# Minibinder substitutions against an archaeal TPR repeat-containing protein

The target was a TPR repeat-containing protein from Archaea.

Target sequence: MNMTAIKNTPIKRVARSQDNPNFIKMYHGNLEIMVPRKIFKNGTSEFNDEEMEKFLSIIKSRYPWLSVYALDEIKKGAVEAMKDHIERSKTTPQRARDYMNSGKNQEALRILEEYLVDNEDDADAWYVTAEVLFKLKRQEEGFKAMNYAKSLPKKGH

Starting binder sequence: STQALKYELATLLKQAQEKSNAEGTPSEEVEKLADDSIEAIFTDDYSDDYKRELMDKARAVIA

Predicted starting complex, target first:
């Protein structure tokens, strides 16, 4: 059933408002706010200050009853929404790097080994595996993993 | 430049919103303009001609 043909303009408008991957959703009370990912530095929850100020200025104009305190809470809520987005978007190699950065090298290796059973063609995962093996002082296994990763074809072939 | 157009559109959108607020609850036209403009400002998916079209709509609200 095509609900957009009955009630609204084309699906592009609806998808743009609700399901746009360039935005993340947050709430301030009952107010739904679509936060542009571009107000953050690429791949982080740190603000790009120019984009963030531009966005907050638009929000203040759009909802003029919001206090300075409410705008600060929206700013904090946007950071938390982006942190949640990043966490939910992590790949197994990225989670392994988090374990490694926390000194949990055996845990990193375990999840990489499980992942590679079904993803043997993922060269990045093999490079991360090699790095973990070097940190565990298993140098020969690390070199084998790295050489195997080098033998894999590049993406998009 | 594209970045300059995004700043100008943001400025015009804020002015249109301020005028609409002074006249009472913002119209459906201004709410749609805000949604469309925010998407054009904060993504790279839209042409400069489209941004200029949105700017013209904002100017019409301001006038």
């Amino acid at each position: 059933m095509n609900m957009t043909a009955i009630k609204n303009t084309p699906i592009k408008r609806v998808a743009r408002s609700q399901d746009n991957p360039n935005f993340i959703k947050m709430y301030h009370g009952n107010l739904e706010i679509m936060v542009p990912r571009k107000i953050f530095k690429n791949g982080t929850s740190e603000f790009n200050d120019e984009e963030m100020e531009k966005f907050l200025s638009i929000i203040k104009s759009r909802y003029p009853w919001l206090s300075v305190y409410a705008l600060d809470e929206i700013k904090k809520g946007a950071v938390e929404a982006m942190k949640d987005h990043i966490e939910r978007s992590k790949t197994t190699p990225q989670r392994a790097r988090d374990y490694m950065n926390s000194g949990k090298n055996q845990e990193a290796l375990r999840i990489l080994e499980e992942y590679l059973v079904d993803n043997e063609d993922d060269a990045d995962a093999w490079y991360v595996t090699a790095e973990v093996l070097f940190k565990l002082k298993r140098q020969e296994e690390g070199f084998k993993a790295m050489n195997y990763a080098k033998s894999l074809p590049k993406k998009g072939h | 430049s594209t970045q300059a157009l995004k700043y100008e559109l943001a400025t015009l959108l804020k002015q249109a919103q301020e005028k609409s607020n002074a006249e009472g609850t913002p119209s459906e036209e201004v709410e749609k303009l805000a949604d469309d403009s925010i998407e054009a400002i904060f993504t790279d998916d839209y042409s400069d001609d489209y941004k200029r079209e949105l700017m013209d709509k904002a100017r019409a609200v301001i006038a």

All structures and binding outcomes described here were predicted by computer, and none was measured.

## The binder's helical surfaces

The first candidate carried Ile41Val in helix 2 of the binder. The starting design had no reliable placement on the target, so its residues had no assignable contacts. The substitution was predicted to diminish binding, and the shorter side chain left the placement unresolved.

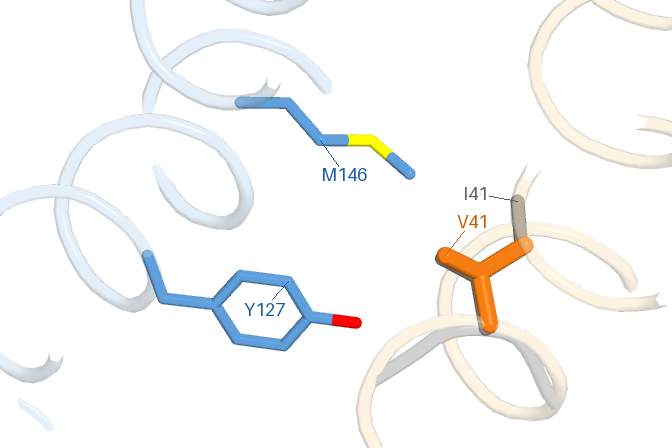
Binder Ile41Val with target Tyr127 and Met146, the old side chain in gray, the new in orange and target residues in blue. Throughout, dashed lines are the polar contacts of just the one model drawn; the discussion ignores those that don't recur across predictions.

Lys6Gln and Lys14Tyr removed two positive charges from helix 1, while Ile41Tyr added a ring to helix 2. Predicted binding diminished, with no dependable contacts to explain why.

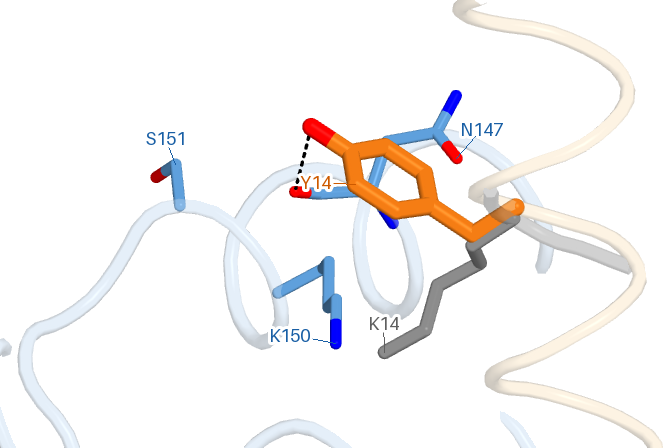
Binder Lys14Tyr with target Asn147, Lys150 and Ser151.

Ile41Val was next paired with Phe42Tyr, which added a hydroxyl to the neighbouring ring. The pair was predicted to diminish binding, and the binder's position stayed uncertain.

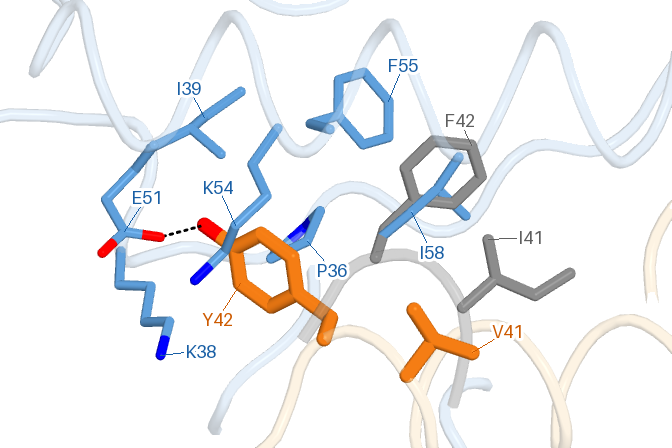
Binder Phe42Tyr and Ile41Val with target residues including Pro36, Lys54, Phe55 and Ile58.

Glu18Arg and Lys32Glu reversed one charge each on helices 1 and 2. Computed binding diminished, again without a trustworthy structure to interpret.

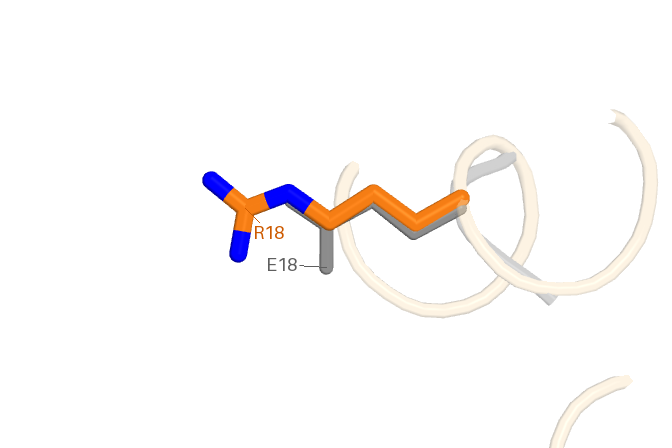
Binder Glu18Arg, with no target residue near enough to draw.

Another candidate combined Glu39Ser in helix 2, Tyr46Gln in the following loop and Tyr50Ile in helix 3. It was predicted to diminish binding and found no definite site. The starting design remained the running best.

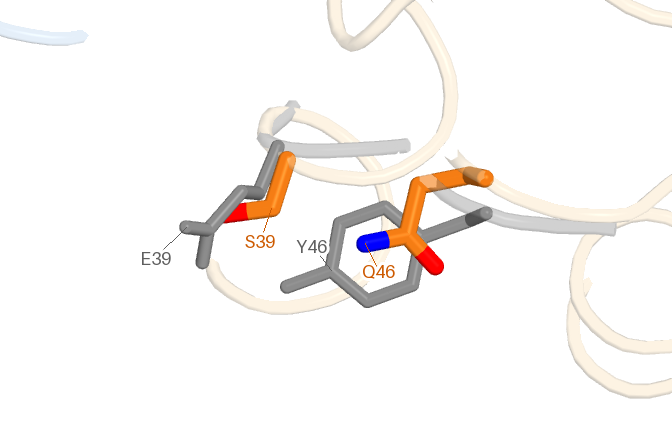
Binder Glu39Ser and Tyr46Gln, with no target residue in range.

## Helix 1 and its neighbours

Lys14Ile and Asn21Leu in helix 1, with Lys32Trp in helix 2, replaced three polar side chains with hydrophobic ones. Together they were predicted to boost binding greatly, and this candidate became the running best. The binder now had a defined position. Its Ile14 lay against target Ser57, Ile58 and Ser61, with a backbone hydrogen bond to Ser61, and its Leu21 rested on target Pro64. Trp32 made no lasting contact. Burial of the two aliphatic side chains probably helped, although this candidate alone could not apportion the credit.

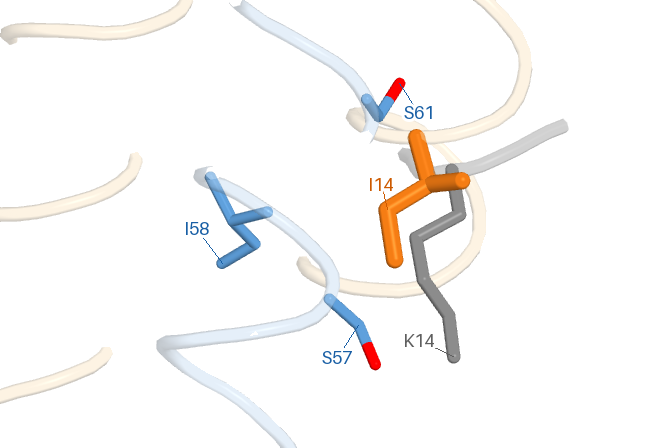
Binder Lys14Ile with target Ser57, Ile58 and Ser61.

Leu21Asn restored the original amide at the position touching target Pro64. Predicted binding diminished sharply, and the placement became unreliable. This single reversal showed that the running best depended on Leu21, plausibly because proline's nonpolar ring suits a hydrocarbon partner better than an amide.

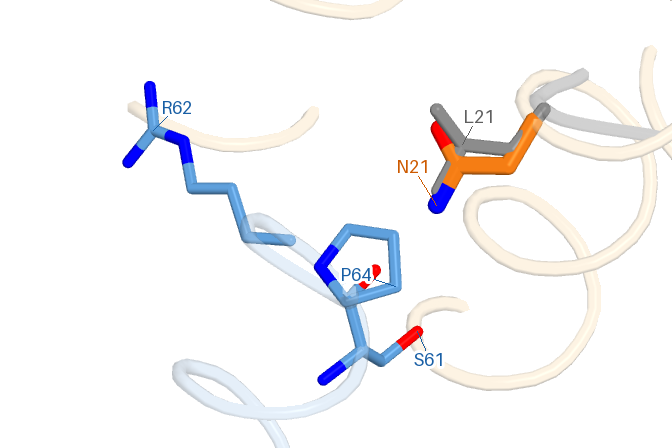
Binder Leu21Asn with target Ser61, Arg62 and Pro64.

Lys6His and Asp44Val altered two neighbours of target Lys38: binder Lys6 had held a like charge near it, and Asp44, in the loop, had formed a salt bridge with it. The pair was predicted to diminish binding greatly, leaving no clear bound arrangement. Losing the salt bridge may have outweighed any relief from repulsion, but neither change was tested alone.

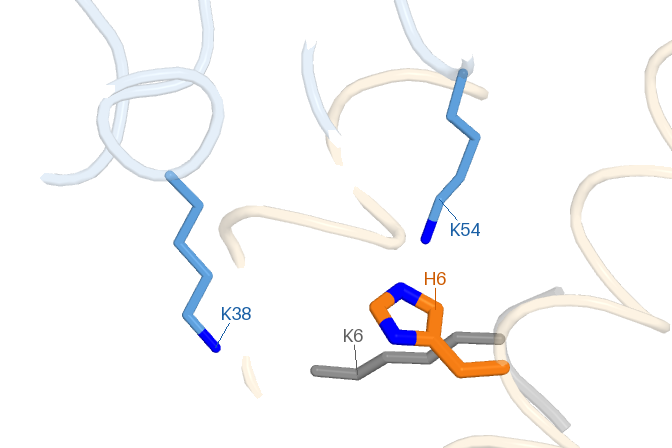
Binder Lys6His with target Lys38 and Lys54.

Tyr7Asn and Trp32Lys removed two aromatic side chains, neither in steady contact with the target. The result was a predicted boost in binding, and both substitutions entered the running best. Asn7 formed a hydrogen bond to target Lys54, and new hydrogen bonds linked binder Gln3 to target Glu51 and binder Glu39 to target Asn20. A small amide may have suited this charged patch, though returning lysine to position 32 could also have contributed.

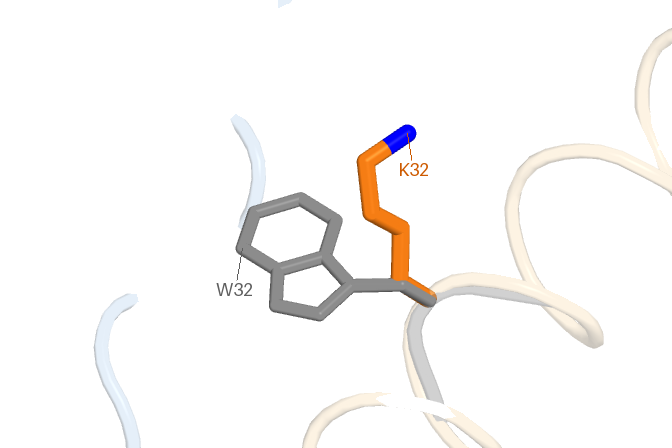
Binder Trp32Lys, with no target residue close enough to show.

Asn7Trp exchanged the amide bonded to target Lys54 for a large indole. Modelled binding diminished steeply, and the binder lost its defined position. Since tyrosine had been accommodated here without that bond, tryptophan's greater bulk was a likely part of the cost.

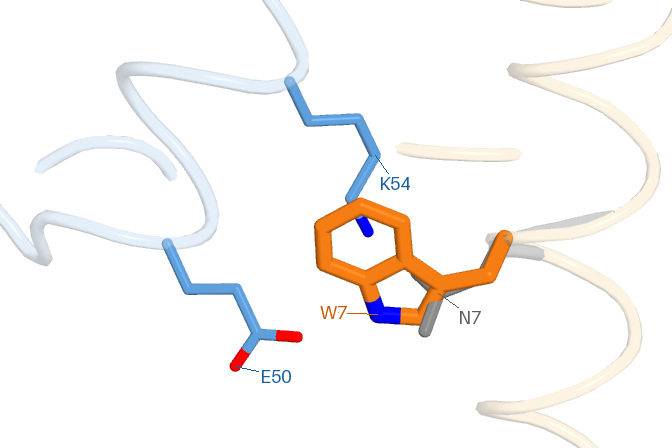
Binder Asn7Trp with target Glu50 and Lys54.

Ile14Tyr, Asp36Arg and Asp44Gln came together. Ile14 had nestled against target Ser57, Ile58 and Ser61, Asp36 had lacked a regular partner, and Asp44 had paired with target Lys38. The combination was predicted to diminish binding severely and gave no credible complex. Crowding at position 14 and loss of the charge at position 44 were both plausible causes.

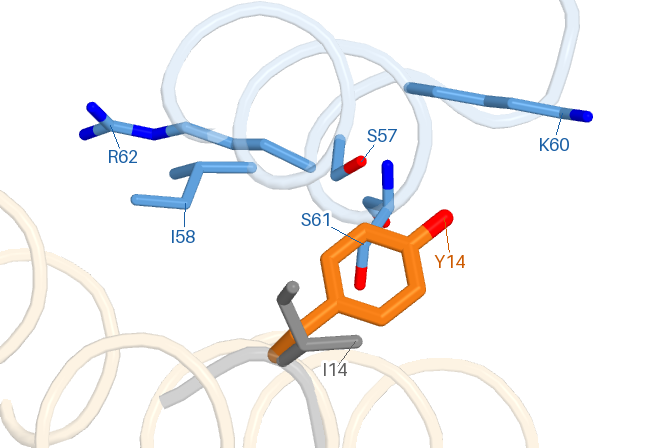
Binder Ile14Tyr with target residues including Ser57, Ile58 and Ser61.

## Helix 2 opposite target Phe23 and Ile58

Glu39Ala trimmed a binder side chain that had hydrogen-bonded to target Asn20 and leaned on target Phe23. This alone was predicted to diminish binding greatly, and the placement became uncertain. Alanine was presumably too short to cover Phe23, and it also lacked glutamate's charge, so the hydrogen bond need not have been the decisive loss.

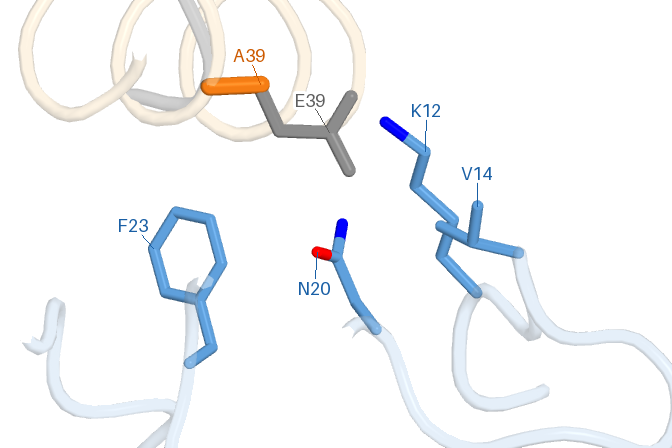
Binder Glu39Ala with target Lys12, Val14, Asn20 and Phe23.

Glu39Asn put a shorter, neutral amide at the same site, while Leu13Val shortened a helix 1 residue that had touched target Ile58. Predicted binding was much diminished, with no settled geometry. Both replacements may have lacked the reach of the originals.

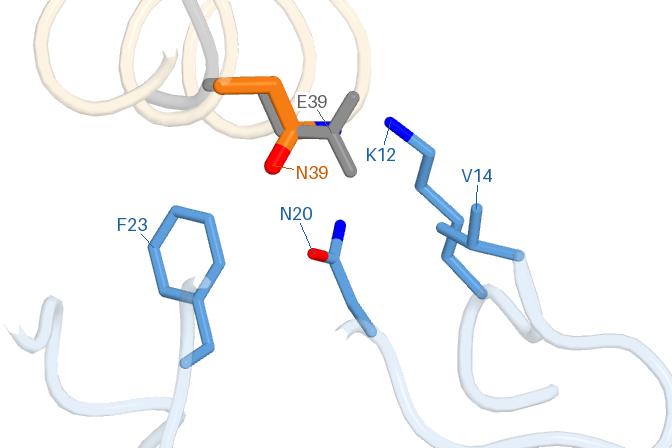
Binder Glu39Asn with target Lys12, Val14, Asn20 and Phe23.

The next candidate carried Gln3Phe, Glu18Asp and Ile41Arg. Gln3 had hydrogen-bonded to target Glu51, Glu18 had grazed target Ser61, and Ile41 had lightly met target Lys54 and Ile58. Computed binding diminished by a wide margin, and no contacts could be trusted. Arginine's charge beside target Lys54 might have been unfavourable, but its effect was inseparable from the others.

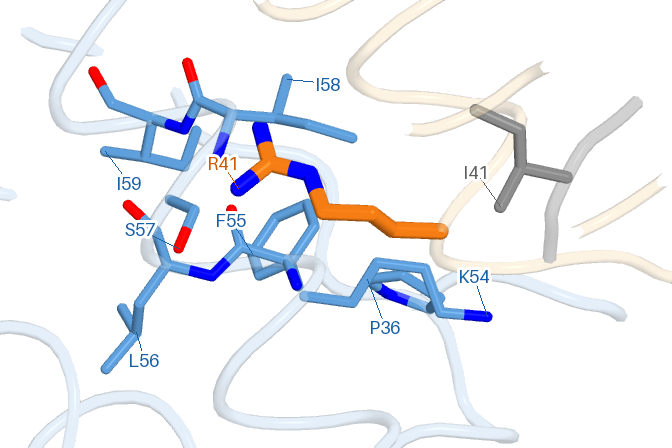
Binder Ile41Arg with target residues including Pro36, Lys54, Phe55 and Ile58.

Leu13Val returned with Glu39Ile and Asp45Glu. Leu13 had contacted target Ile58, Glu39 had met target Asn20 and Phe23, and the loop residue Asp45 had hydrogen-bonded to target Asn22. The three were predicted to diminish binding heavily, leaving the complex ill defined. Any nonpolar contact that isoleucine offered Phe23 was apparently insufficient in this combination.

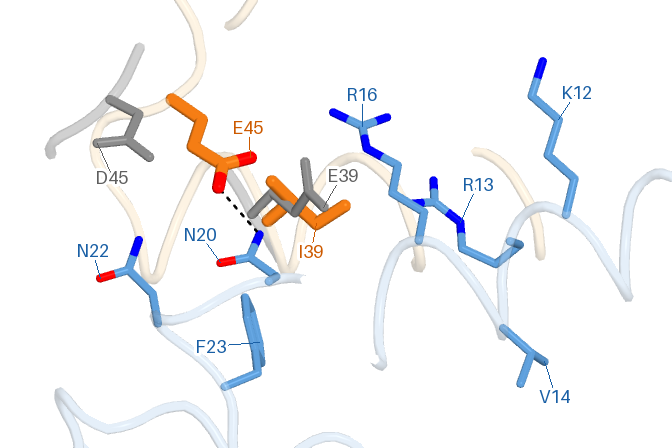
Binder Glu39Ile and Asp45Glu with target residues including Arg16, Asn20, Asn22 and Phe23.

Asp35Leu and Glu39Leu replaced two acids, the first salt-bridged to target Arg62 and the second touching target Asn20 and Phe23. Predicted binding diminished drastically, and the binder had no reliable position. Leucine could not pair with arginine's charge, which offered one explanation, although every replacement tried at position 39 had accompanied a similar loss.

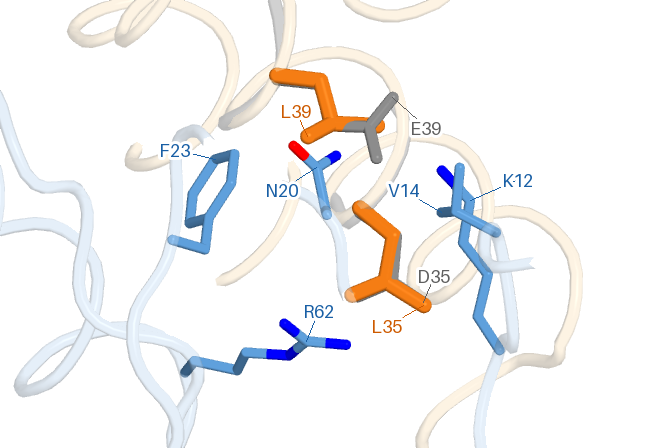
Binder Glu39Leu and Asp35Leu with target residues including Asn20, Phe23 and Arg62.

## The middle of helix 2 and the rim of the interface

Asp36Leu replaced the next acid along the binder's helix, one with no persistent target contact. It was predicted to boost binding and joined the running best. Leu36 made no steady contact either, and the hydrogen bond from binder Glu39 to target Asn20 disappeared, so the contacts did not explain the gain. Leucine's greater preference for helices may have steadied helix 2.

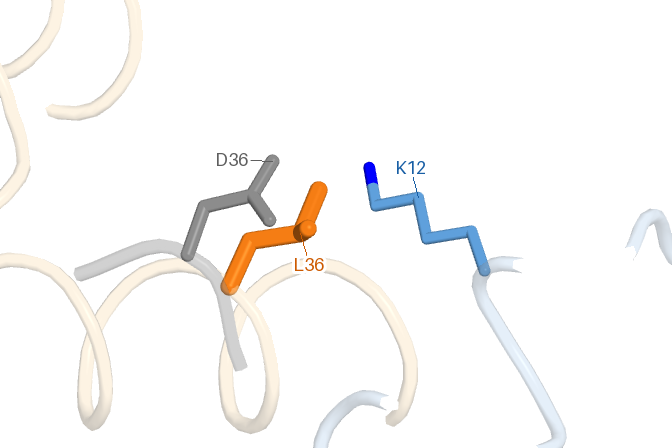
Binder Asp36Leu with target Lys12.

Asn7Lys, Ala34His and Ala63Ser were tried together. Asn7 had bonded to target Lys54, Ala34 had just brushed target Arg62, and the terminal Ala63 had lacked a steady partner. Predicted binding was essentially unchanged, and the running best was kept. His34 lay against Arg62 and hydrogen-bonded to it, and binder Ile38 gained contact with target Phe55. However, Lys7 found no stable partner, and binder Gln3 lost its bond to target Glu51. Gains and losses may have cancelled.

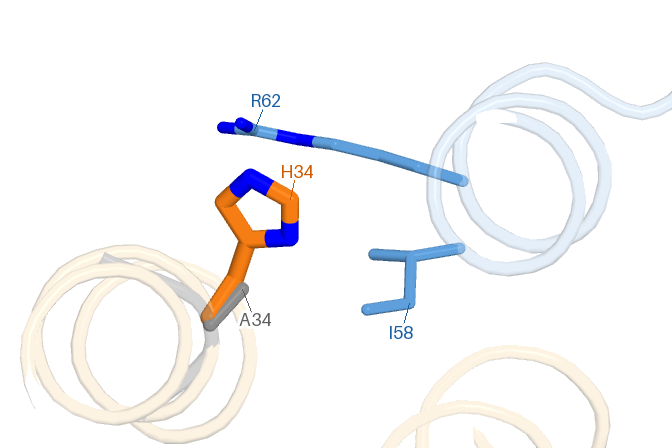
Binder Ala34His with target Ile58 and Arg62.

Asn7Arg again replaced the partner of target Lys54, while Ile38Val shortened a side chain seated against target Phe23 and Ile58. This candidate was predicted to diminish binding greatly. Arg7 formed a salt bridge with target Glu50, but Val38 reached only Phe23, and the bond from binder Gln3 to target Glu51 was lost. The new ion pair may have failed to repay the missing contact with Ile58, though neither substitution was isolated.

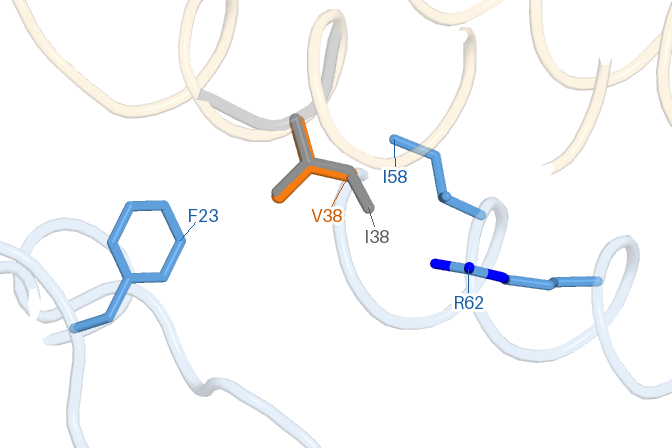
Binder Ile38Val with target Phe23, Ile58 and Arg62.

## The whole interface

The best design overall carried Tyr7Asn, Lys14Ile, Asn21Leu and Asp36Leu, with position 32 back at its original lysine. Together these were predicted to boost binding far above that of the start, with a confidently modelled interface.

Final binder sequence: STQALKNELATLLIQAQEKSLAEGTPSEEVEKLADLSIEAIFTDDYSDDYKRELMDKARAVIA

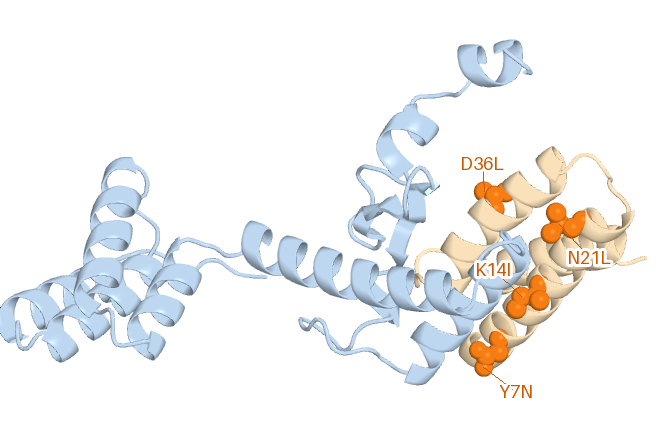
The final complex, with the target in pale blue, the binder in pale orange and side chains that differ from the start as orange spheres.

The predictions favoured a nonpolar centre around target Ile58, supplied by binder Leu13, Ile14, Ile38 and Phe42, whose ring also met target Pro36, Ile39, Lys54 and Phe55. Single substitutions most directly supported leucine at binder position 21, against target Pro64, and glutamate at position 39, against target Phe23. Leucine was also preferred to aspartate at position 36, outside the steady contacts.

Around that centre, the favoured binder offered acids to the target's basic residues: Glu31 and Asp35 to target Arg62, and Asp44 to target Lys38. Its amides supplied hydrogen bonds, Gln3 with target Glu51, Asn7 with target Lys54, and Gln17 with target Ser61 and the backbone of Ile58.

The predictions argued against tryptophan at binder position 7, asparagine at 21 and alanine at 39. Less directly, because the substitutions came in groups, they disfavoured shortening Leu13 or Ile38, placing tyrosine at 14 or arginine at 41, and removing the charge of Asp35 or Asp44.